Binder mutations against a YhcH/YjgK/YiaL family protein

The target, a YhcH/YjgK/YiaL family protein from Lactobacillales, or possibly one domain of it: MIISKVENLGTYQKVNPYMKELLAFFENHDWRELPEGEIPIAGDKVFGNCFNYVADGVAGDFFETHYKYLDVHLVVENTEDMAVSTKDSTTVSKAYDEEKDIEFHQGQVEQLVHLKPGDCLITFPEDLHQPKVRVNDKVVKKAVFKLAIK

The starting design, an 86-residue minibinder: GEEEEAKRLMRRLTKEELDEVFEKALKYDPSSAEMFRVRYVKPIIESMDPGEVERILEEMAEALRRNPNFLKIILEVLEEFLEEKR

Here is the predicted structure of the unmutated complex.
């Protein structure tokens, strides 16, 4: 996993062939003003979604991972924690669904990442993650971007 | 509000049907659906106390109110599920 400020994401351009599309998006759009809803960027190679919610998760409730896309989680307003683990510390609780590109696990929390406005967490398939871990009872505004791995 | 409507519709379901509704919601918001399944649906299924089930339903309705995008998804899934059941 990679933890970065959104303004420093260019440092990690080489981790994915489509990162440049996401970087170009941020050059032309203020991340602080992202509207709720779907964010089309580059077809099925790069896209995102922006959400508003109160995070109610407890660290360790579940872990998810993806194999076709990596995630970039960007907190826009308030704060959210994300729990991270590995396959070594967990067991599959719901088998990989190829159509949804998701696999669920249960097990031990290995890391807890604190995300403030402008913080990004990049998760690769080996980074089993649980978003929406509760920090407080205020509304979180968060964008999640998907970058195709191939 | 809409969370009370979702709670009213969920009361019409068996425990197994409630689990199926949240399973269907995985298509649309998998992290919210799984969080709700682990935190609320699984304890409801495992409980043998109707009072505990009602308390958890109240907590789930409040959690849905706090996540309006997921509340909208759940209402749509519930309405579709109940129409198919008829």
């Amino acid at each position: 996993m990679i933890i970065s400020k959104v303004e420093n994401l260019g440092t990690y351009q080489k981790v994915n062939p489509y990162m440049k599309e996401l970087l170009a998006f941020f050059e032309n759009h203020d991340w602080r003003e992202l509207p709720e809803g779907e964010i089309p960027i580059a077809g099925d190679k790069v896209f995102g979604n922006c959400f508003n919610y109160v995070a109610d998760g407890v660290a360790g409730d579940f872990f998810e991972t993806h194999y076709k896309y990596l995630d970039v989680h960007l907190v826009v307003e308030n704060t959210e924690d994300m729990a991270v683990s590995t396959k070594d510390s967990t067991t599959v609780s719901k088998a990989y669904d190829e159509e949804k590109d998701i696999e669920f696990h249960q097990g031990q929390v290995e890391q807890l990442v604190h995300l403030k406005p402008g913080d990004c967490l990049i998760t690769f398939p080996e980074d089993l993650h649980q978003p929406k871990v509760r920090v407080n009872d205020k509304v979180v505004k968060k964008a999640v971007f998907k970058l195709a791995i191939k | 509000g809409e969370e009370e409507e979702a709670k009213r519709l969920m009361r019409r379901l068996t425990k197994e049907e409630l689990d199926e509704v949240f399973e269907k919601a995985l298509k649309y918001d998998p992290s919210s659906a799984e969080m709700f399944r682990v935190r609320y649906v699984k304890p409801i299924i495992e409980s043998m106390d109707p009072g505990e089930v009602e308390r958890i339903l109240e907590e789930m309705a409040e959690a849905l109110r706090r996540n309006p995008n997921f509340l909208k998804i759940i209402l749509e899934v519930l309405e579709e599920f109940l129409e198919e059941k008829r």

The site spans strands and loops of the target. It combines nonpolar and aromatic residues, including Tyr53, Val54, Phe62, Ile102 and Phe104, with the acids Glu36, Asp56 and Asp61 and the bases Lys94, Lys100 and Lys132. The binder meets it with helices 2 to 5 and adjoining loops.

Every structure here is modelled, and every binding outcome is a prediction drawn from those models rather than a measurement. Each mutant is made from, and compared with, the best binder so far, called the parent sequence.

1. Q: In the model, does P30L+R66W tighten or loosen the complex? A: It loosens it greatly. In the parent sequence, Pro30 rests on target Ile102, while Arg66 touches target Val54 and forms a salt bridge with target Asp56. Tryptophan cannot supply that charge, but the mutant has no reliable modelled placement, and neither mutation can be singled out.

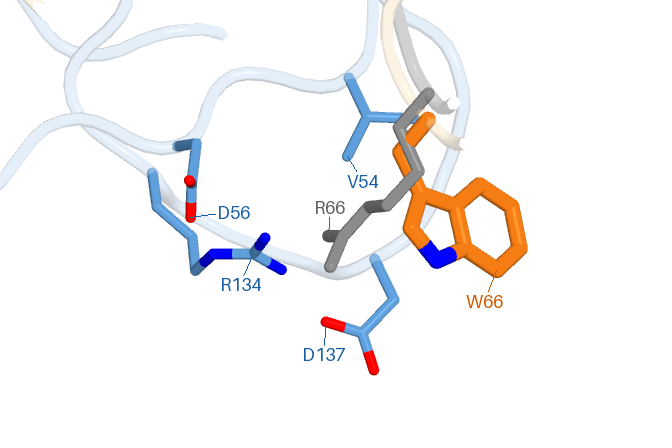
R66W near target Val54, Asp56 and Arg134, with the old side chain gray, the new one orange and target residues blue. Only one of the repeated predictions is pictured each time, with dashes for its possible hydrogen bonds; the discussion ignores those that don't recur across predictions.

2. Q: With S31L, is the binder predicted to become less sticky toward the target? A: Yes, far less sticky. Binder Ser31, in helix 3, sits against target Phe62 and Pro131 and hydrogen-bonds to target Lys132. The model cannot place the mutant with confidence. Leucine lacks the hydroxyl and is probably too bulky for this spot.

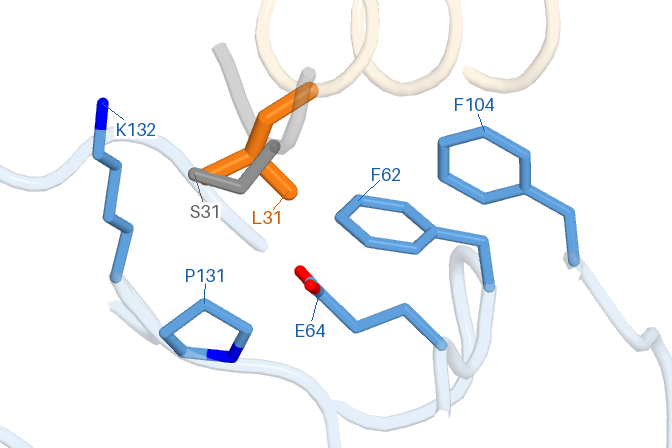
S31L with target Phe62, Pro131 and Lys132.

3. Q: Does M35V+N67E bring stronger predicted binding than the parent sequence? A: No, predicted binding weakens sharply. Binder Met35 lies against target Asp56, and binder Asn67 against target Tyr53; the mutant yields no dependable complex. Valine is a poor helix former, and glutamate adds charge beside an aromatic ring, so either could contribute.

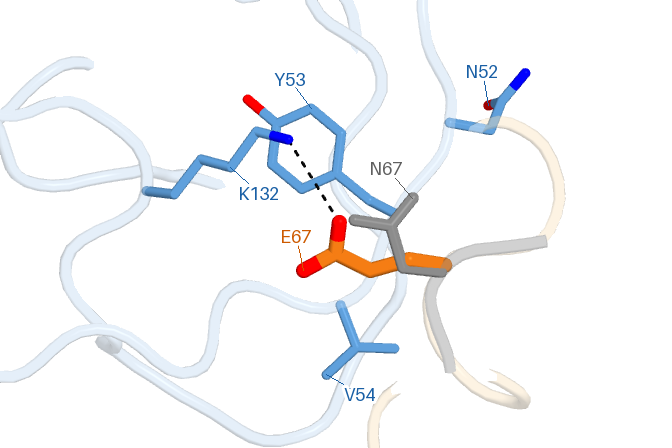
N67E with target Asn52, Tyr53 and Val54.

4. Q: Does L26I+M48R tighten or loosen the modelled complex? A: It tightens it, and both mutations enter the parent sequence. In helix 2, binder Ile26 touches target Lys94, Lys100 and Phe104, just as leucine does. Binder loop position 48 makes no lasting target contact with either side chain. The contacts therefore do not explain the gain.

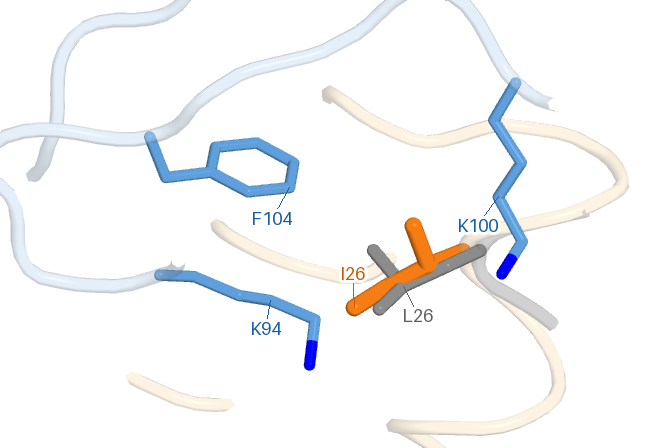
L26I with target Lys94, Lys100 and Phe104.

5. Q: Is the I26R+N69G mutant expected to be less sticky? A: Yes, much less, and its modelled position is uncertain. Arginine brings positive charge to where binder Ile26 meets target Lys94 and Lys100. Glycine removes the side chain from binder Asn69, which hydrogen-bonds to target Glu36. Repulsion and a floppier helix 5 are both plausible causes.

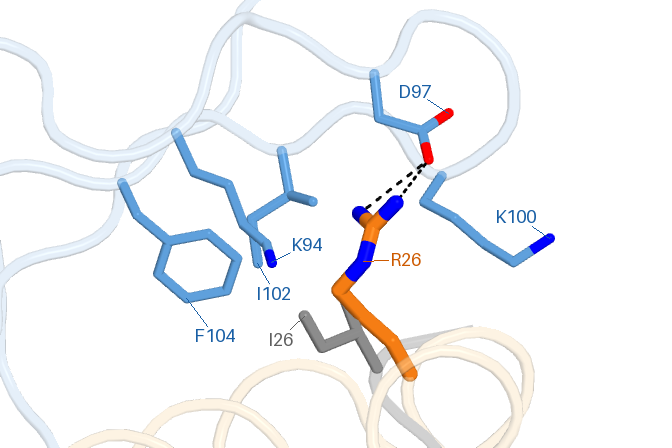
I26R with target Lys94, Lys100 and Phe104.

6. Q: Does E34L+N69M strengthen computed binding? A: No, computed binding is far weaker. Binder Glu34 lies against target Phe62 and Phe104, and binder Asn69 bonds to target Glu36. Both become nonpolar, but with no trustworthy structure for the mutant, the cause of the loss stays open.

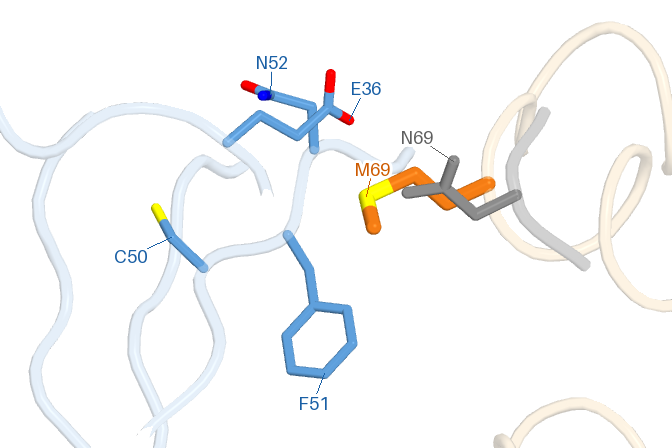
N69M with target Glu36, Phe51 and Asn52.

7. Q: In the model, does S32D+E34F tighten or loosen the complex? A: It loosens it severely, leaving no convincing bound arrangement. In the parent sequence, Ser32 hydrogen-bonds to target Lys132, and Glu34 meets target Phe62 and Phe104. Aspartate beside lysine and a ring beside rings both sound compatible, so the difficulty may be shape or size at either position.

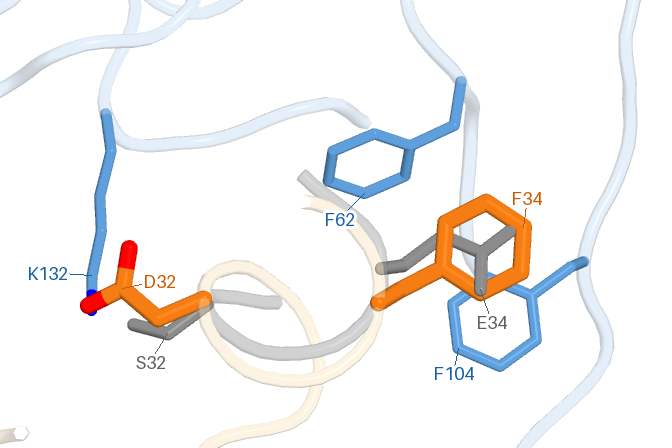
S32D+E34F with target Phe62, Phe104 and Lys132.

8. Q: With K27Q+R66Y, does the modelled binder become less sticky? A: Yes, by a wide margin. Binder Gln27 still touches target Lys100, and binder Tyr66 keeps the packing and backbone hydrogen bond with target Val54. However, the salt bridge to target Asp56 disappears, and binder Ile26 loses target Lys94. The missing charge at position 66 may matter, though it is not tested alone.

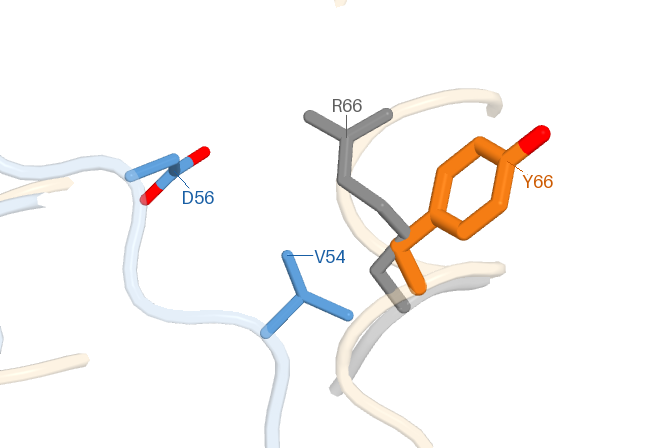
R66Y with target Val54 and Asp56.

9. Q: Does E34M give stronger predicted binding than the parent sequence? A: Yes, and it is carried forward. Binder Met34 contacts target Phe62 and Phe104, as glutamate does, and the gain comes despite a lost salt bridge between binder Arg39 and target Asp61. A flexible, uncharged chain probably suits these rings better. Leucine and phenylalanine appear here only alongside other mutations, so their own effects are unknown.

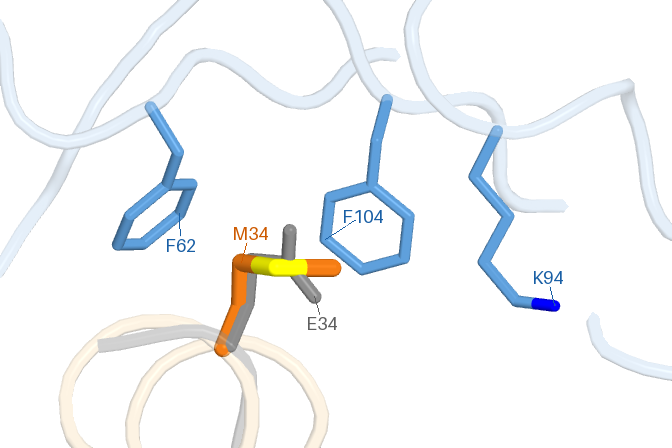
E34M with target Phe62, Lys94 and Phe104.

10. Q: Does T14S+N69Y tighten or loosen the computed complex? A: Neither; it is about the same, and the parent sequence stays. Binder position 69 trades its hydrogen bond to target Glu36 for packing against target Phe51, and binder Met35 gains contact with target Gly57. These changes may offset one another. Binder position 14 has no persistent target contact either way.

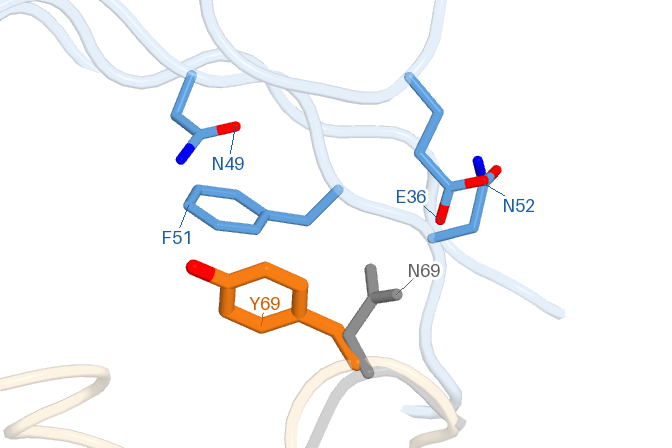
N69Y with target Glu36, Phe51 and Asn52.

11. Q: Is R39F+N67M predicted to make the binder less sticky? A: Yes, far less, with no credible placement on the target. Binder Arg39 hydrogen-bonds to the backbone of target Asp56 and leans on target Val58 and Asp61. Phenylalanine cannot make that bond and seems ill suited to this acidic loop. Replacing binder Asn67, next to target Tyr53, may also cost something.

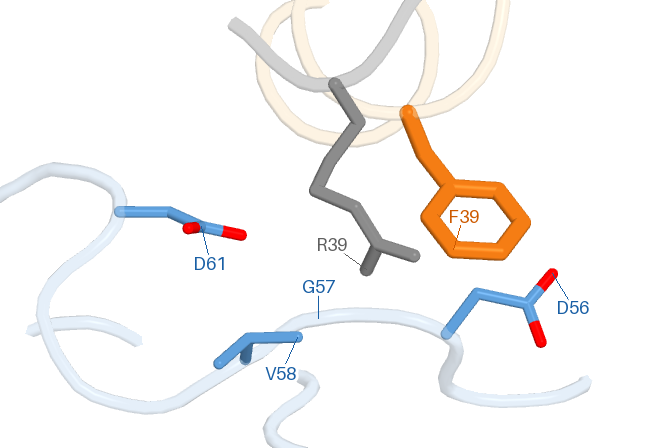
R39F with target Asp56, Val58 and Asp61.

12. Q: Does A63R+R66S bring about stronger modelled binding? A: No, modelled binding weakens. In helix 4, binder Ala63 only grazes target Asp56, whereas Arg63 forms a salt bridge with it, close to the like charge of target Arg134. Binder Ser66 keeps the contacts with target Val54 but loses its own bridge. Relocating the arginine apparently does not replace all that Arg66 provides.

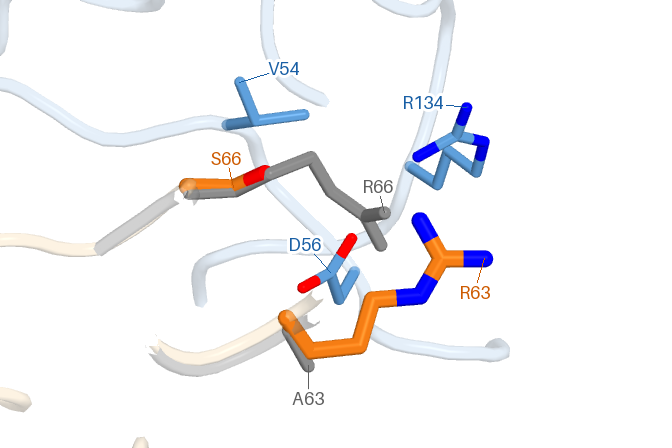
A63R+R66S with target Val54, Asp56 and Arg134.

13. Q: In the model, does E23D+P30I tighten or loosen the complex? A: It loosens it greatly, and no reliable arrangement emerges. Binder Glu23 pairs with target Lys94, and binder Pro30 sits on target Ile102. Aspartate keeps the charge with less reach, while isoleucine removes a rigid ring that may shape the start of helix 3. This mutant cannot separate the two effects.

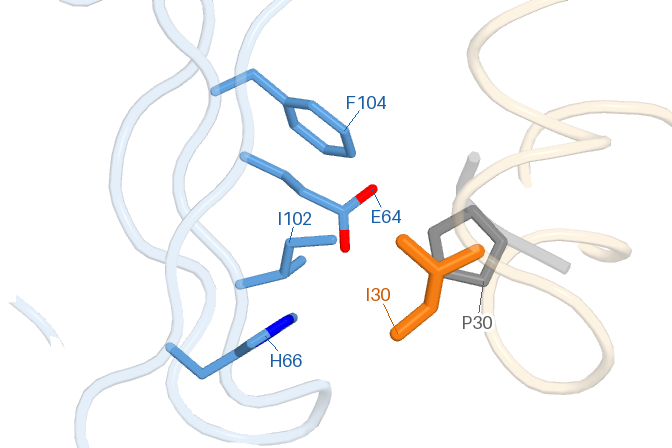
P30I with target Glu64, Ile102 and Phe104.

14. Q: With R66K+N67S, is the binder expected to be less sticky? A: Yes, it is. Binder Lys66 touches target Val54 and Val139 but lacks arginine's backbone bond to Val54 and salt bridge to target Asp56. Binder Ser67 still meets target Tyr53. Elsewhere, binder Asn69 gains packing with target Glu36, and binder Arg39 loses it with target Asp61. Positive charge alone seems insufficient to preserve the position 66 contacts.

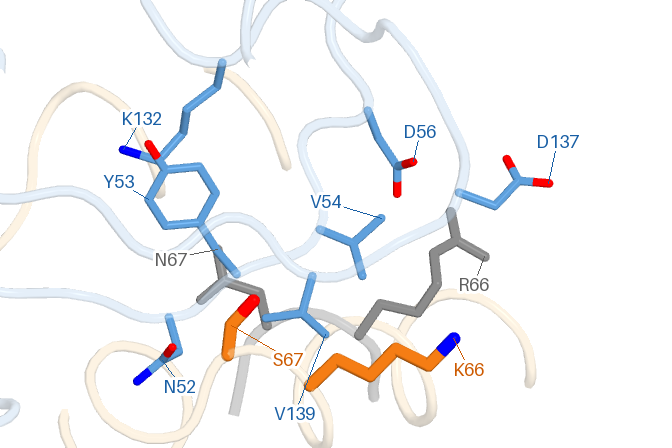
R66K+N67S with target Tyr53, Val54, Asp56 and Val139.

15. Q: Does M35Q+N69T strengthen predicted binding over the parent sequence? A: Yes, and both mutations are kept. Binder Met35 only brushes the target, whereas Gln35 hydrogen-bonds to target Asp56. Binder Thr69 retains the bond to target Glu36, packs against it and target Phe51, and adds hydrogen bonding to the backbone of target Asn52. Binder Glu23 and Ile26 gain contact with target Lys100. Together these gains appear to outweigh several losses, including the bridge from binder Arg66 to target Asp56, but neither mutation earns the credit alone.

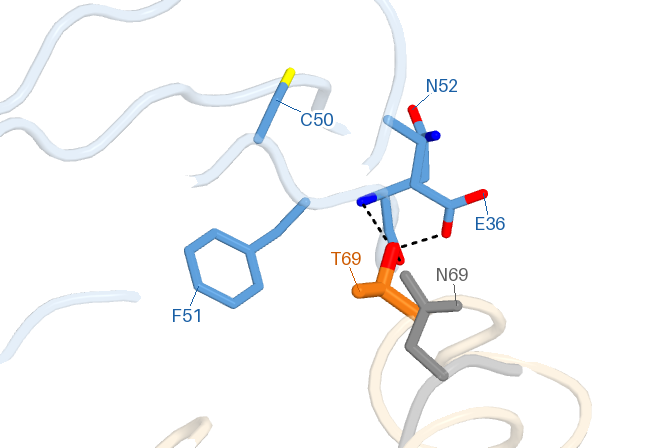
N69T with target Glu36, Phe51 and Asn52.

16. Q: Does K27W tighten or loosen the modelled complex? A: It loosens it. Binder Lys27 rests against target Lys100. Tryptophan keeps that contact and reaches target Glu99, but binder Ile26 loses touch with target Ile102. The large ring may disturb the neighbouring packing of helix 2.

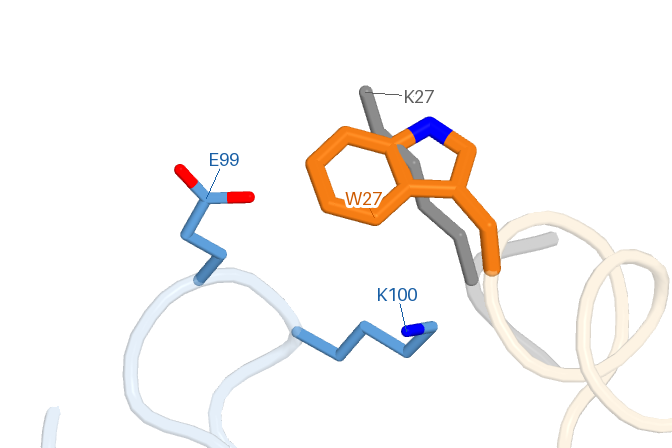
K27W with target Glu99 and Lys100.

17. Q: With E23D, is the binder predicted to become less sticky? A: No, it is about equally sticky in the model, so the parent sequence keeps Glu23. Aspartate holds the salt bridge to target Lys94 but loses both the bridge to target Lys100 and the unfavorable closeness to target Asp97. Target Asp56 regains its bridge with binder Arg66 and loses its bond with binder Gln35. This apparently even trade points toward P30I as the problem in mutant 13, although the parent sequences differ.

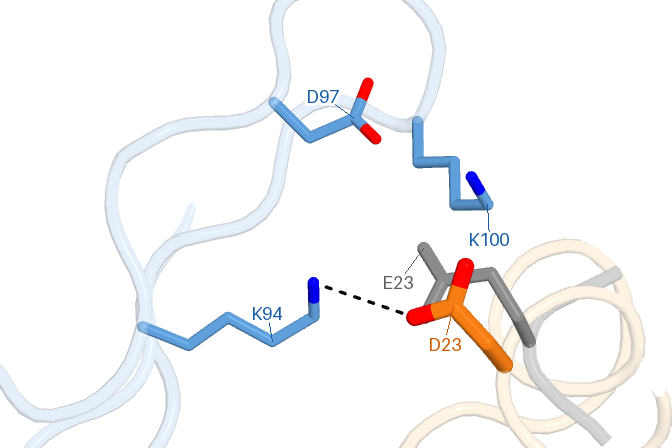
E23D with target Lys94, Asp97 and Lys100.

18. Q: Does T69V bring stronger computed binding than the parent sequence? A: No, computed binding weakens. Valine resembles threonine in shape but has a methyl in place of the hydroxyl. Binder Val69 only skims target Glu36 and loses the contacts with target Phe51 and Asn52. Other contacts shift too, with binder Glu23 and Ile26 releasing target Lys100. The hydroxyl probably helps seat helix 5 against the target's strand.

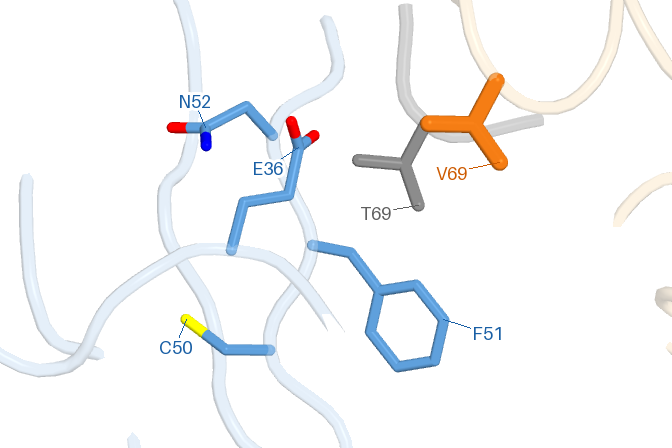
T69V with target Glu36, Phe51 and Asn52.

The best design overall is mutant 15, which carries L26I+E34M+M35Q+M48R+N69T and is predicted to bind far more strongly than the starting design.

Its sequence: GEEEEAKRLMRRLTKEELDEVFEKAIKYDPSSAMQFRVRYVKPIIESRDPGEVERILEEMAEALRRNPTFLKIILEVLEEFLEEKR

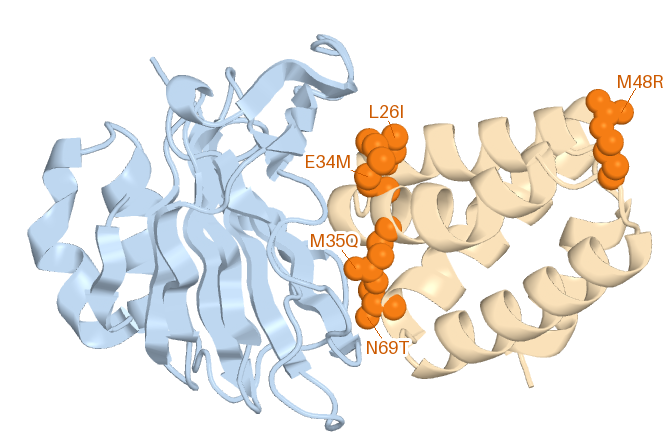
The whole final complex, with the target pale blue, the binder pale orange and side chains that differ from the start as orange spheres.

The predictions favor a binder that covers the target's nonpolar patch with moderately sized side chains: Ile26 against target Lys100, Ile102 and Phe104, Pro30 against target Ile102, and flexible Met34 against target Phe62 and Phe104. Nearby, they favor a small polar residue at binder position 31, where serine joins binder Asp29 and Ser32 in holding target Lys132. At binder position 69, threonine is preferred, combining hydrogen bonds to target Glu36 and Asn52 with packing on target Phe51. Single mutations directly support the choices at 31, 34 and 69.

The best models also present polar or basic binder residues, Gln35, Arg39 and Arg66, to the target loop running from Val54 to Asp61, and keep binder Asn67 against target Tyr53, though this evidence comes from paired mutations. Either acid serves at binder position 23, opposite target Lys94. The predictions argue against leucine at binder position 31, tryptophan at 27 and valine in place of Thr69, and more tentatively against a positive charge at 26 or replacing binder Pro30, Arg39 or Arg66.